The starting design is a 72-residue minibinder that lays two helices and a trailing loop against HutX, a cytosolic heme utilization carrier protein from Hyphomicrobiales.

Target sequence: MSDSLTIETGPAGEEPLARARRMLAEKPDSMVESVAKETGLSTRAVLELMPAEGRVLIAPERFEALWQELATWGTVMFLVHTPDIVLECEGALPVGSFGHGYYNIHGDSPIGGHIKASNCAAIYVVDRQLTSRRVCSVQFFNGDGEVMFKVFVRRDAQRALLPDQLDRFEALKTKFV

Starting design: GRRLSEEERKLEEEDEKDARAAYEFAMDFLRRRLKERGPGATREEIREDMDFAFRLFLLFLFEARGEPIPLR

Here is the predicted structure of the unmutated complex.
């Protein structure tokens, strides 16, 4: 990576990557989505500028094995967040199977459908602070570096992360690496 | 009416704090975008930023609470 194009120019005309680094240095708890929107970088590109210990990369080839593990967690929070929809689902992830170019999930759950897993280019186990709360998620990125969907460690009624799911989440940081 | 337990009252205070933080993140985003766009900002650009700010608010709040966000 080179920032030679930005050396002589301050914030006006600042190269997007350099701007994102400056924004994150000034406010380390910035939302990745906000920085990406302001700089024009992909969400993945901004996430990869965060401290490495809070973002563990899993190869997309591990998609099925990882999904099968997540399916054992019981009820989780499943999020799709795009310009067109904010979908917030509470339910178990059904075990799926490949067919017709999709990973097809179906079962006794409000969560079901058809995931084009071949579009997944990266998976991150993301562990970071959002103000005073720890947020633990598994994020699936497409080839454009945008989030396909996220799976969150669930919280109890007092907003504490569920201990059983948190233990499984911590294991993800080494299990599929 | 029903009195909130101490635990329920404390949770309500934390939920309000989360909502305020989410609002401030969204508003900080809008302030930075307005400053960057300057006085020549079009109505469509402002609408786009406001729409994104609302989705940012929802995302922040969802991540903090870990449950679907009801709006009323």
């Amino acid at each position: 990576m080179s920032d030679s194009l930005t050396i002589e120019t301050g914030p006006a005309g600042e190269e997007p990557l350099a701007r994102a680094r400056r924004m994150l240095a000034e406010k380390p708890d910035s939302m990745v989505e906000s920085v990406a929107k302001e700089t024009g970088l992909s969400t993945r590109a901004v996430l990869e500028l965060m401290p490495a210990e809070g973002r563990v990369l899993i190869a997309p080839e591990r998609f099925e094995a990882l999904w099968q593990e997540l399916a054992t967690w019981g009820t989780v929070m499943f999020l799709v967040h795009t310009p067109d929809i904010v979908l917030e689902c509470e339910g178990a992830l059904p075990v799926g199977s490949f067919g017709h170019g999709y990973y097809n999930i179906h079962g006794d759950s409000p969560i079901g459908g058809h995931i084009k897993a071949s579009n997944c280019a990266a998976i991150y186990v993301v562990d970071r602070q959002l103000t005073s709360r720890r947020v633990c998620s598994v994020q699936f990125f497409n080839g454009d570096g945008e989030v396909m969907f996220k799976v969150f460690v669930r919280r109890d009624a007092q907003r504490a992360l569920l201990p059983d799911q948190l233990d499984r989440f911590e294991a993800l940081k080494t299990k599929f690496v | 009416g029903r009195r909130l337990s101490e635990e329920e009252r404390k949770l309500e205070e934390e939920d309000e704090k989360d909502a305020r933080a989410a609002y401030e993140f969204a508003m900080d985003f809008l302030r930075r975008r307005l400053k960057e766009r300057g006085p020549g900002a079009t109505r469509e650009e402002i609408r786009e930023d406001m729409d994104f700010a609302f989705r940012l608010f929802l995302l922040f709040l969802f991540e903090a609470r870990g449950e679907p966000i009801p709006l009323r």

On helix 1, binder Asp15, Asp18 and Arg32 form salt bridges with target Arg159, Arg133 and Glu38, respectively. Helix 2 brings Phe52, Leu56 and Leu59 around target Glu33, and sets Phe60 against target Met31, Leu130 and Thr131. The loop runs past target Glu88. All structures and outcomes here come from computation, and none reflects a measured affinity. Each mutant is built on and compared with the incumbent, the best design so far.

The first mutant, L11V with Y23R, is predicted to be helpful and becomes the incumbent. Leu11 rests against target Arg159, whereas the shorter Val11 meets neighbouring Gln158. Position 23 has no stable contact as either tyrosine or arginine, so the contacts do not explain the gain.

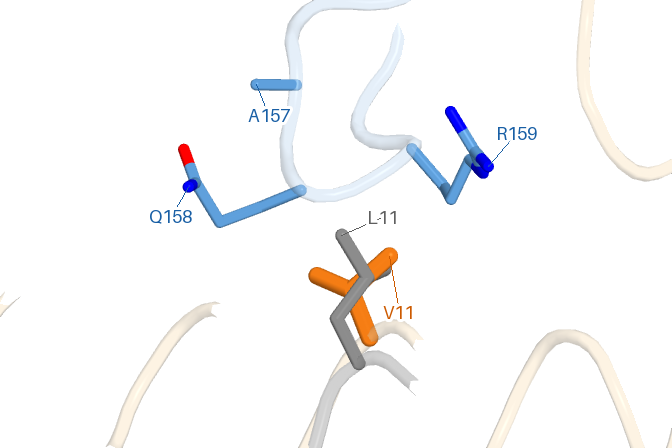
L11V beside target Ala157, Gln158 and Arg159, with the old side chain in gray, the new one in orange and target residues in blue. These views use one predicted model apiece and draw its polar contacts as dashes; some don't hold up in repeat predictions, and the text doesn't count them.

F62Q with A64S is predicted to be harmless but no improvement, so the incumbent stays. On helix 2, Phe62 lies against target Met77, Leu79, Glu88 and Phe152. Gln62 keeps the first two and hydrogen-bonds to target His81 and Glu88, perhaps trading aromatic packing for polar bonds of similar worth. Ser64 retains the backbone hydrogen bond to target Arg155 but not the one to Arg133.

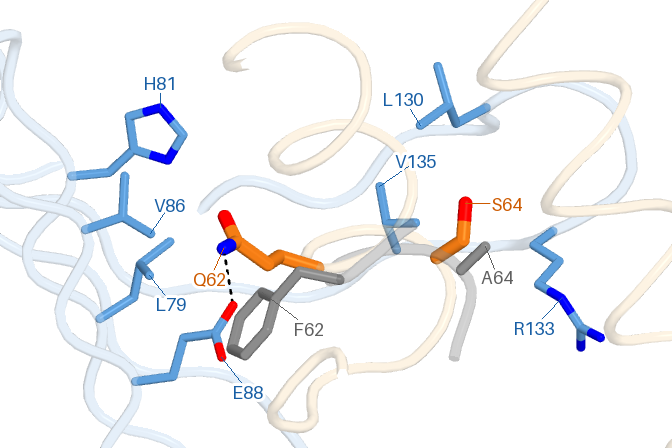
F62Q and A64S among target Leu79, His81, Glu88, Leu130 and Arg133.

Together, E36A, F62S and G66A are predicted to be helpful, and all are carried forward. Ala36 gives up a salt bridge to target Arg19. Ser62 replaces the ring's packing with a hydrogen bond to target Glu88, while Ala66 in the loop brushes target Met77, Phe152, Val153 and Arg154. A large hydrophobic residue at 62 thus appears dispensable, although no single substitution can take the credit.

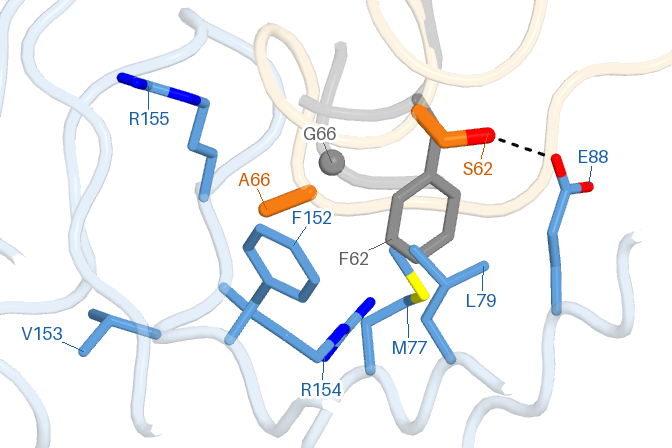
F62S and G66A near target Met77, Leu79, Glu88 and Phe152.

The mutant carrying D18W, R33D and R65D is predicted to be very harmful. It cannot be placed reliably on the target, so only the old contacts offer clues. Asp18 pairs with target Arg133, a salt bridge that tryptophan cannot make. Binder Arg33 and Arg65 sit near the like charges of target Lys37 and Arg159, but any relief from reversing them does not rescue this combination.

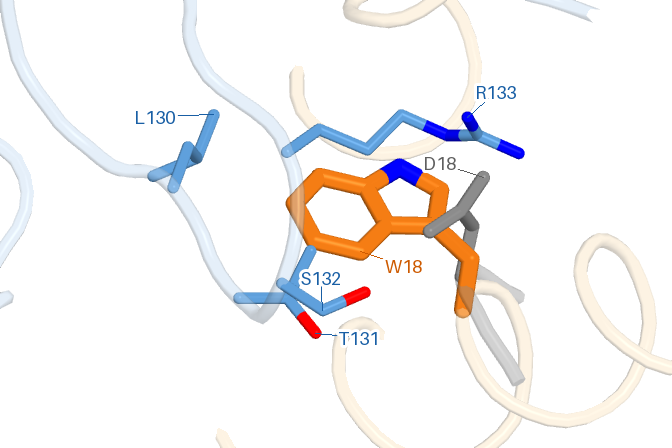
D18W, laid onto the incumbent's pose, beside target Leu130, Thr131, Ser132 and Arg133.

Combining E14Q, D15N and F29L on helix 1 is predicted to be strongly harmful. Gln14 makes closer contact with target Arg133, but Asn15 exchanges salt bridges to target Arg133 and Arg159 for a hydrogen bond to Arg159. Phe29 spans target Ser34, Lys37 and Glu38, while Leu29 reaches only Glu38. Lost charge pairing and reduced coverage of the target helix are both plausible causes.

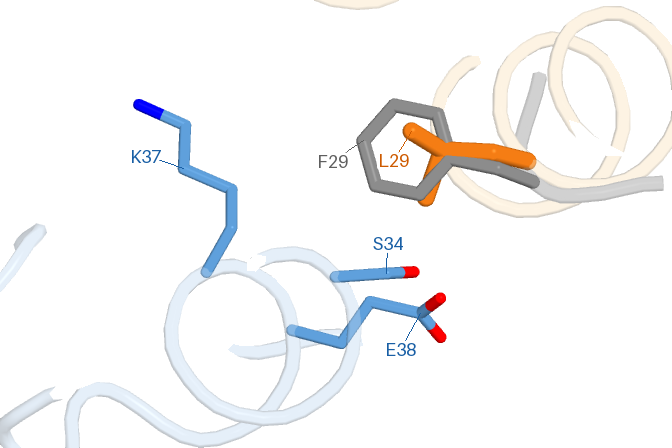
F29L opposite target Ser34, Lys37 and Glu38.

D15R with L59M is predicted to be harmful. Arg15 puts a positive charge beside target Arg159, where aspartate had a salt bridge, and repulsion is a likely cost. On helix 2, Met59 keeps leucine's contacts with target Glu33 and His81 but swaps Val86 for Met31. Binder Ser62 also loses its hydrogen bond to target Glu88.

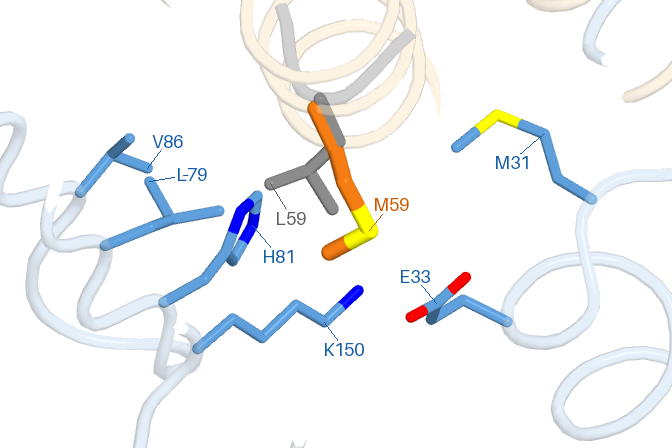
L59M among target Met31, Glu33, His81 and Val86.

For D15N, F29W and L56K, the predicted effect is severely harmful. No dependable bound arrangement emerges. In the incumbent, Leu56 lies against target Glu33 and Ser34, and a lysine there may be costly to bury even beside an acid. The mutant also removes the charge at 15 and enlarges the ring at 29, so the blame cannot be assigned.

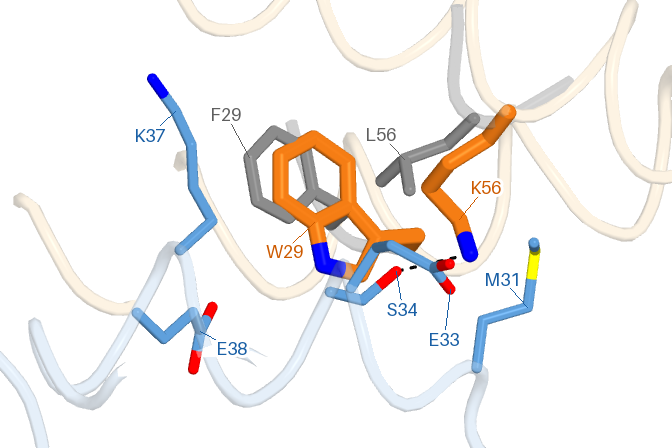
F29W and L56K with target Met31, Glu33, Ser34, Lys37 and Glu38.

R32L, F60D and R65E are together predicted to be very harmful. The binder's placement becomes uncertain. Leu32 cannot keep arginine's salt bridge to target Glu38, and Asp60 offers a small carboxylate to the largely nonpolar patch of target Met31, Leu130 and Thr131 that the ring covered. Either could outweigh any benefit of an acid at 65 near target Arg159.

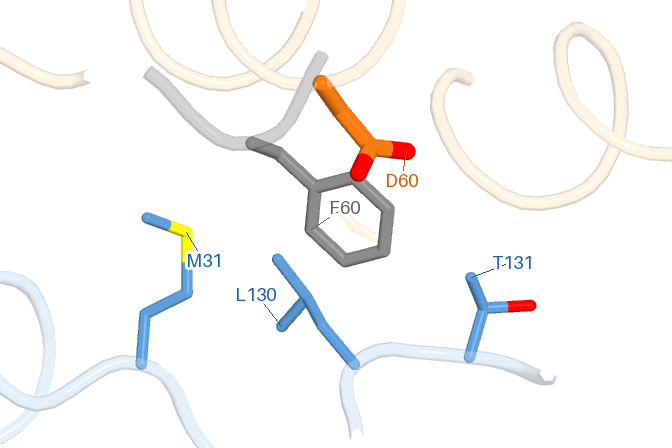
F60D, superimposed on the incumbent's pose, near target Met31, Leu130 and Thr131.

Pairing L59R with A66N is predicted to be strongly harmful. The new contacts look attractive: Arg59 forms a salt bridge with target Glu33 and a hydrogen bond with His81, and Asn66 hydrogen-bonds to target Arg155. However, Arg59 loses leucine's contact with target Val86 and approaches the positive Lys150. The new bonds may not repay the cost of stripping water from a charge in this spot.

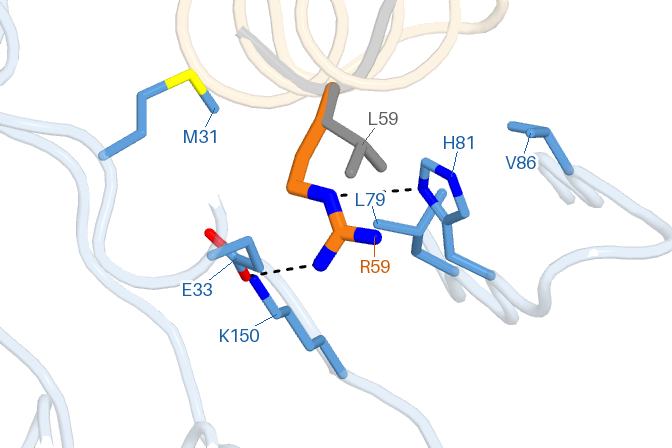
L59R amid target Glu33, His81, Val86 and Lys150.

The mutant with F25I, A64V and P70R is predicted to be helpful and takes over as incumbent. At the end of helix 2, Val64 keeps the backbone hydrogen bond to target Arg155 and adds packing against Leu130 and Arg133. Ile25 merely grazes target Met31, where phenylalanine covered Ser30, Met31 and Ser34, and position 70 has no lasting contact before or after. Valine's added nonpolar surface is a plausible source of the gain, though it is not tested alone.

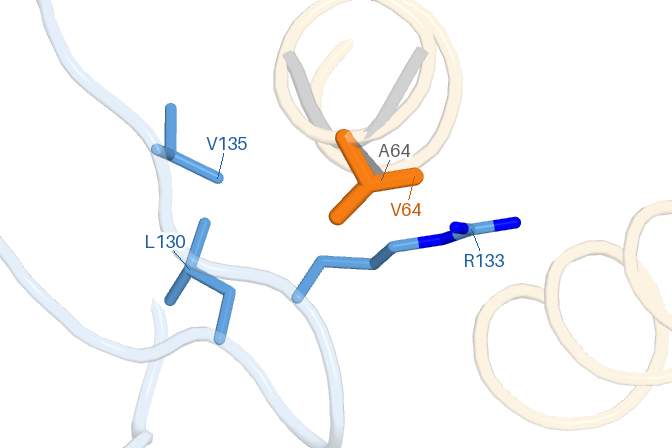
A64V next to target Leu130, Arg133 and Val135.

R33M, R65W and I69V are predicted to be harmless, leaving things about level, and are not kept. Met33, like arginine, only skims target Glu38. Trp65 leans on target Arg159 while binder Val11 loses that contact. Val69 preserves isoleucine's packing and backbone hydrogen bond with target Glu88, which suggests that either branched side chain serves.

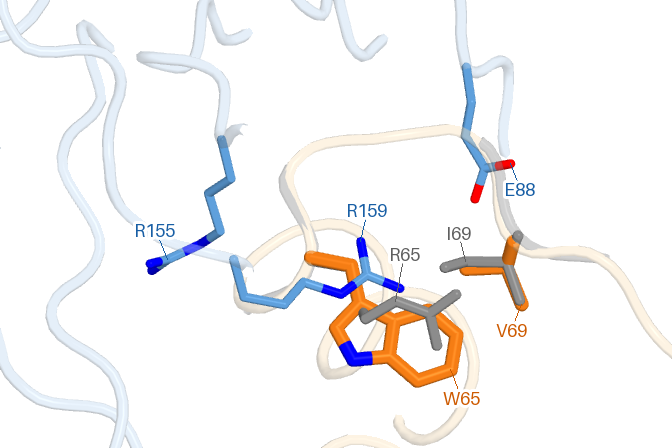
I69V and R65W with target Glu88, Arg155 and Arg159.

With F29L, R55Q and V64E, the prediction is of a very harmful change. Glu64 gains a salt bridge to target Arg133 and hydrogen bonds to the nearby backbone, but gives up valine's contact with Leu130. Gln55 shifts from target Thr82 and Pro83 to His81, Pro83 and Val86. Leu29 again fails to reach target Lys37. Added polar bonds apparently do not make up for the lost packing.

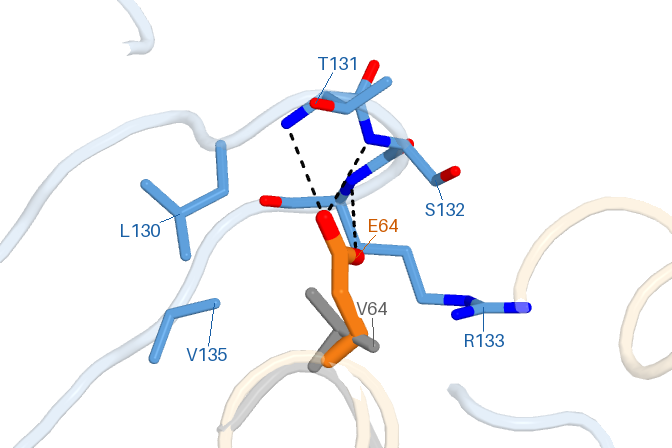
V64E alongside target Leu130, Thr131, Ser132 and Arg133.

F52Q, L56N and A66W are predicted to be severely harmful. Phe52 and Leu56 cover target Glu33, Ser34 and Lys37, whereas Gln52 hardly reaches Lys37 and Asn56 offers just a hydrogen bond to Ser34. Glutamate and lysine have nonpolar stems, which may be why this charged target helix suits hydrophobic partners. The bulky Trp66 settles against target Arg155 and Arg159, away from alanine's neighbours, and could also contribute.

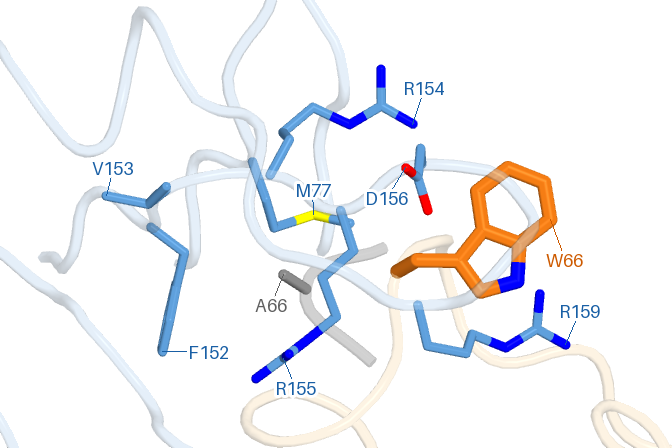
A66W near target Met77, Phe152, Arg155 and Arg159.

The combination of R37E, L56K and I69E is predicted to be very harmful. The model finds no convincing way to seat it. Binder Arg37 has no regular partner to lose, but Lys56 again replaces an interface leucine, and Glu69 would put an acid where isoleucine touches target Glu88. Charge burial and repulsion are both possible explanations.

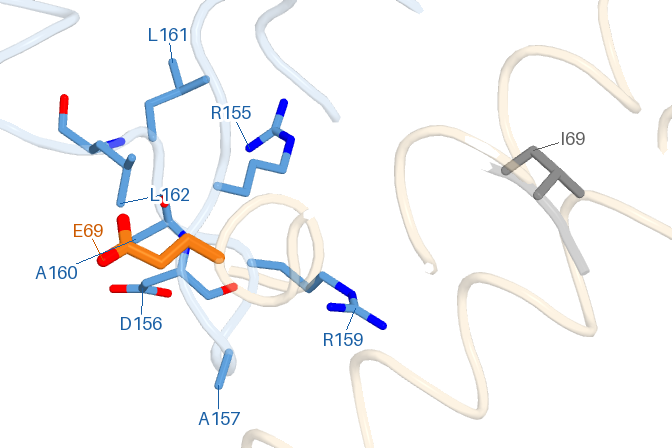
I69E, overlaid on the incumbent's pose, with target Arg155, Asp156, Arg159 and Leu161.

A36E, V64A and I69P are predicted to be harmful, and the incumbent stands. Glu36 restores the salt bridge to target Arg19, but Ala64 loses the packing against target Leu130 and Arg133. Pro69 still touches target Glu88 yet loses the backbone hydrogen bond, as might be expected of a residue with no amide hydrogen. Either loss could account for the decline.

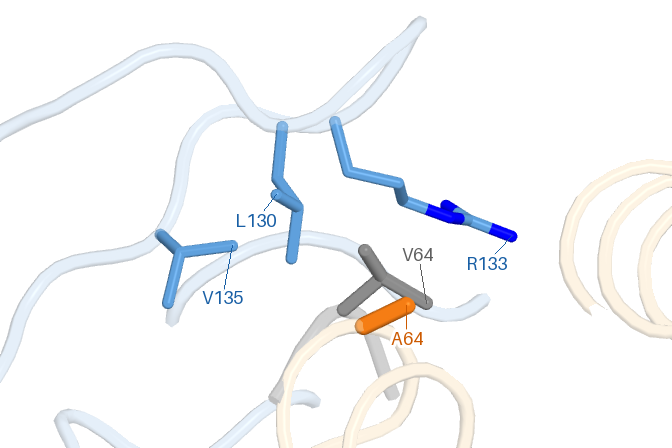
V64A facing target Leu130, Arg133 and Val135.

The best design overall carries L11V, Y23R, F25I, E36A, F62S, A64V, G66A and P70R. It is predicted to be far better than the start, with a confidently modelled interface.

Final design: GRRLSEEERKVEEEDEKDARAAREIAMDFLRRRLKARGPGATREEIREDMDFAFRLFLLFLSEVRAEPIRLR

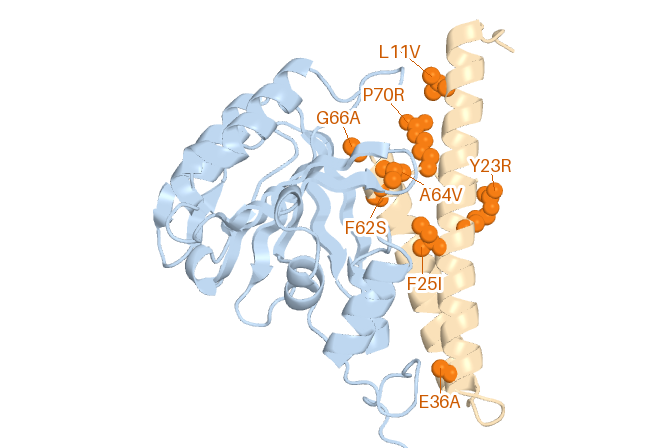
The whole final complex, with the target in pale blue, the binder in pale orange and side chains that differ from the start as orange spheres.

Because the substitutions come in groups, what this target wants at any one position is an inference. The predictions favor a hydrophobic centre on the binder: Phe29, Phe52 and Leu56 along the target helix from Glu33 to Glu38, Leu59 against target His81 and Val86, and Phe60 and Val64 at target Leu130. Around it they favor complementary charges, with acids at binder positions 15 and 18 facing target Arg159 and Arg133, and Arg32 facing target Glu38. Target Glu88 is well served by a small hydrogen-bonding residue at binder position 62, though larger ones are tolerated, and by isoleucine or valine at 69 with its backbone bond intact. A small residue appears to suit position 66.

The predictions disfavor mutants that neutralize or reverse those acids, replace Phe29, put proline or an acid at 69, or bring polar or charged side chains to positions 52, 56, 59 and 60. Position 64 accepts serine in place of alanine, but the mutant with glutamate there fares poorly. In the centre of this interface, preserving nonpolar packing is favored even over new hydrogen bonds and salt bridges.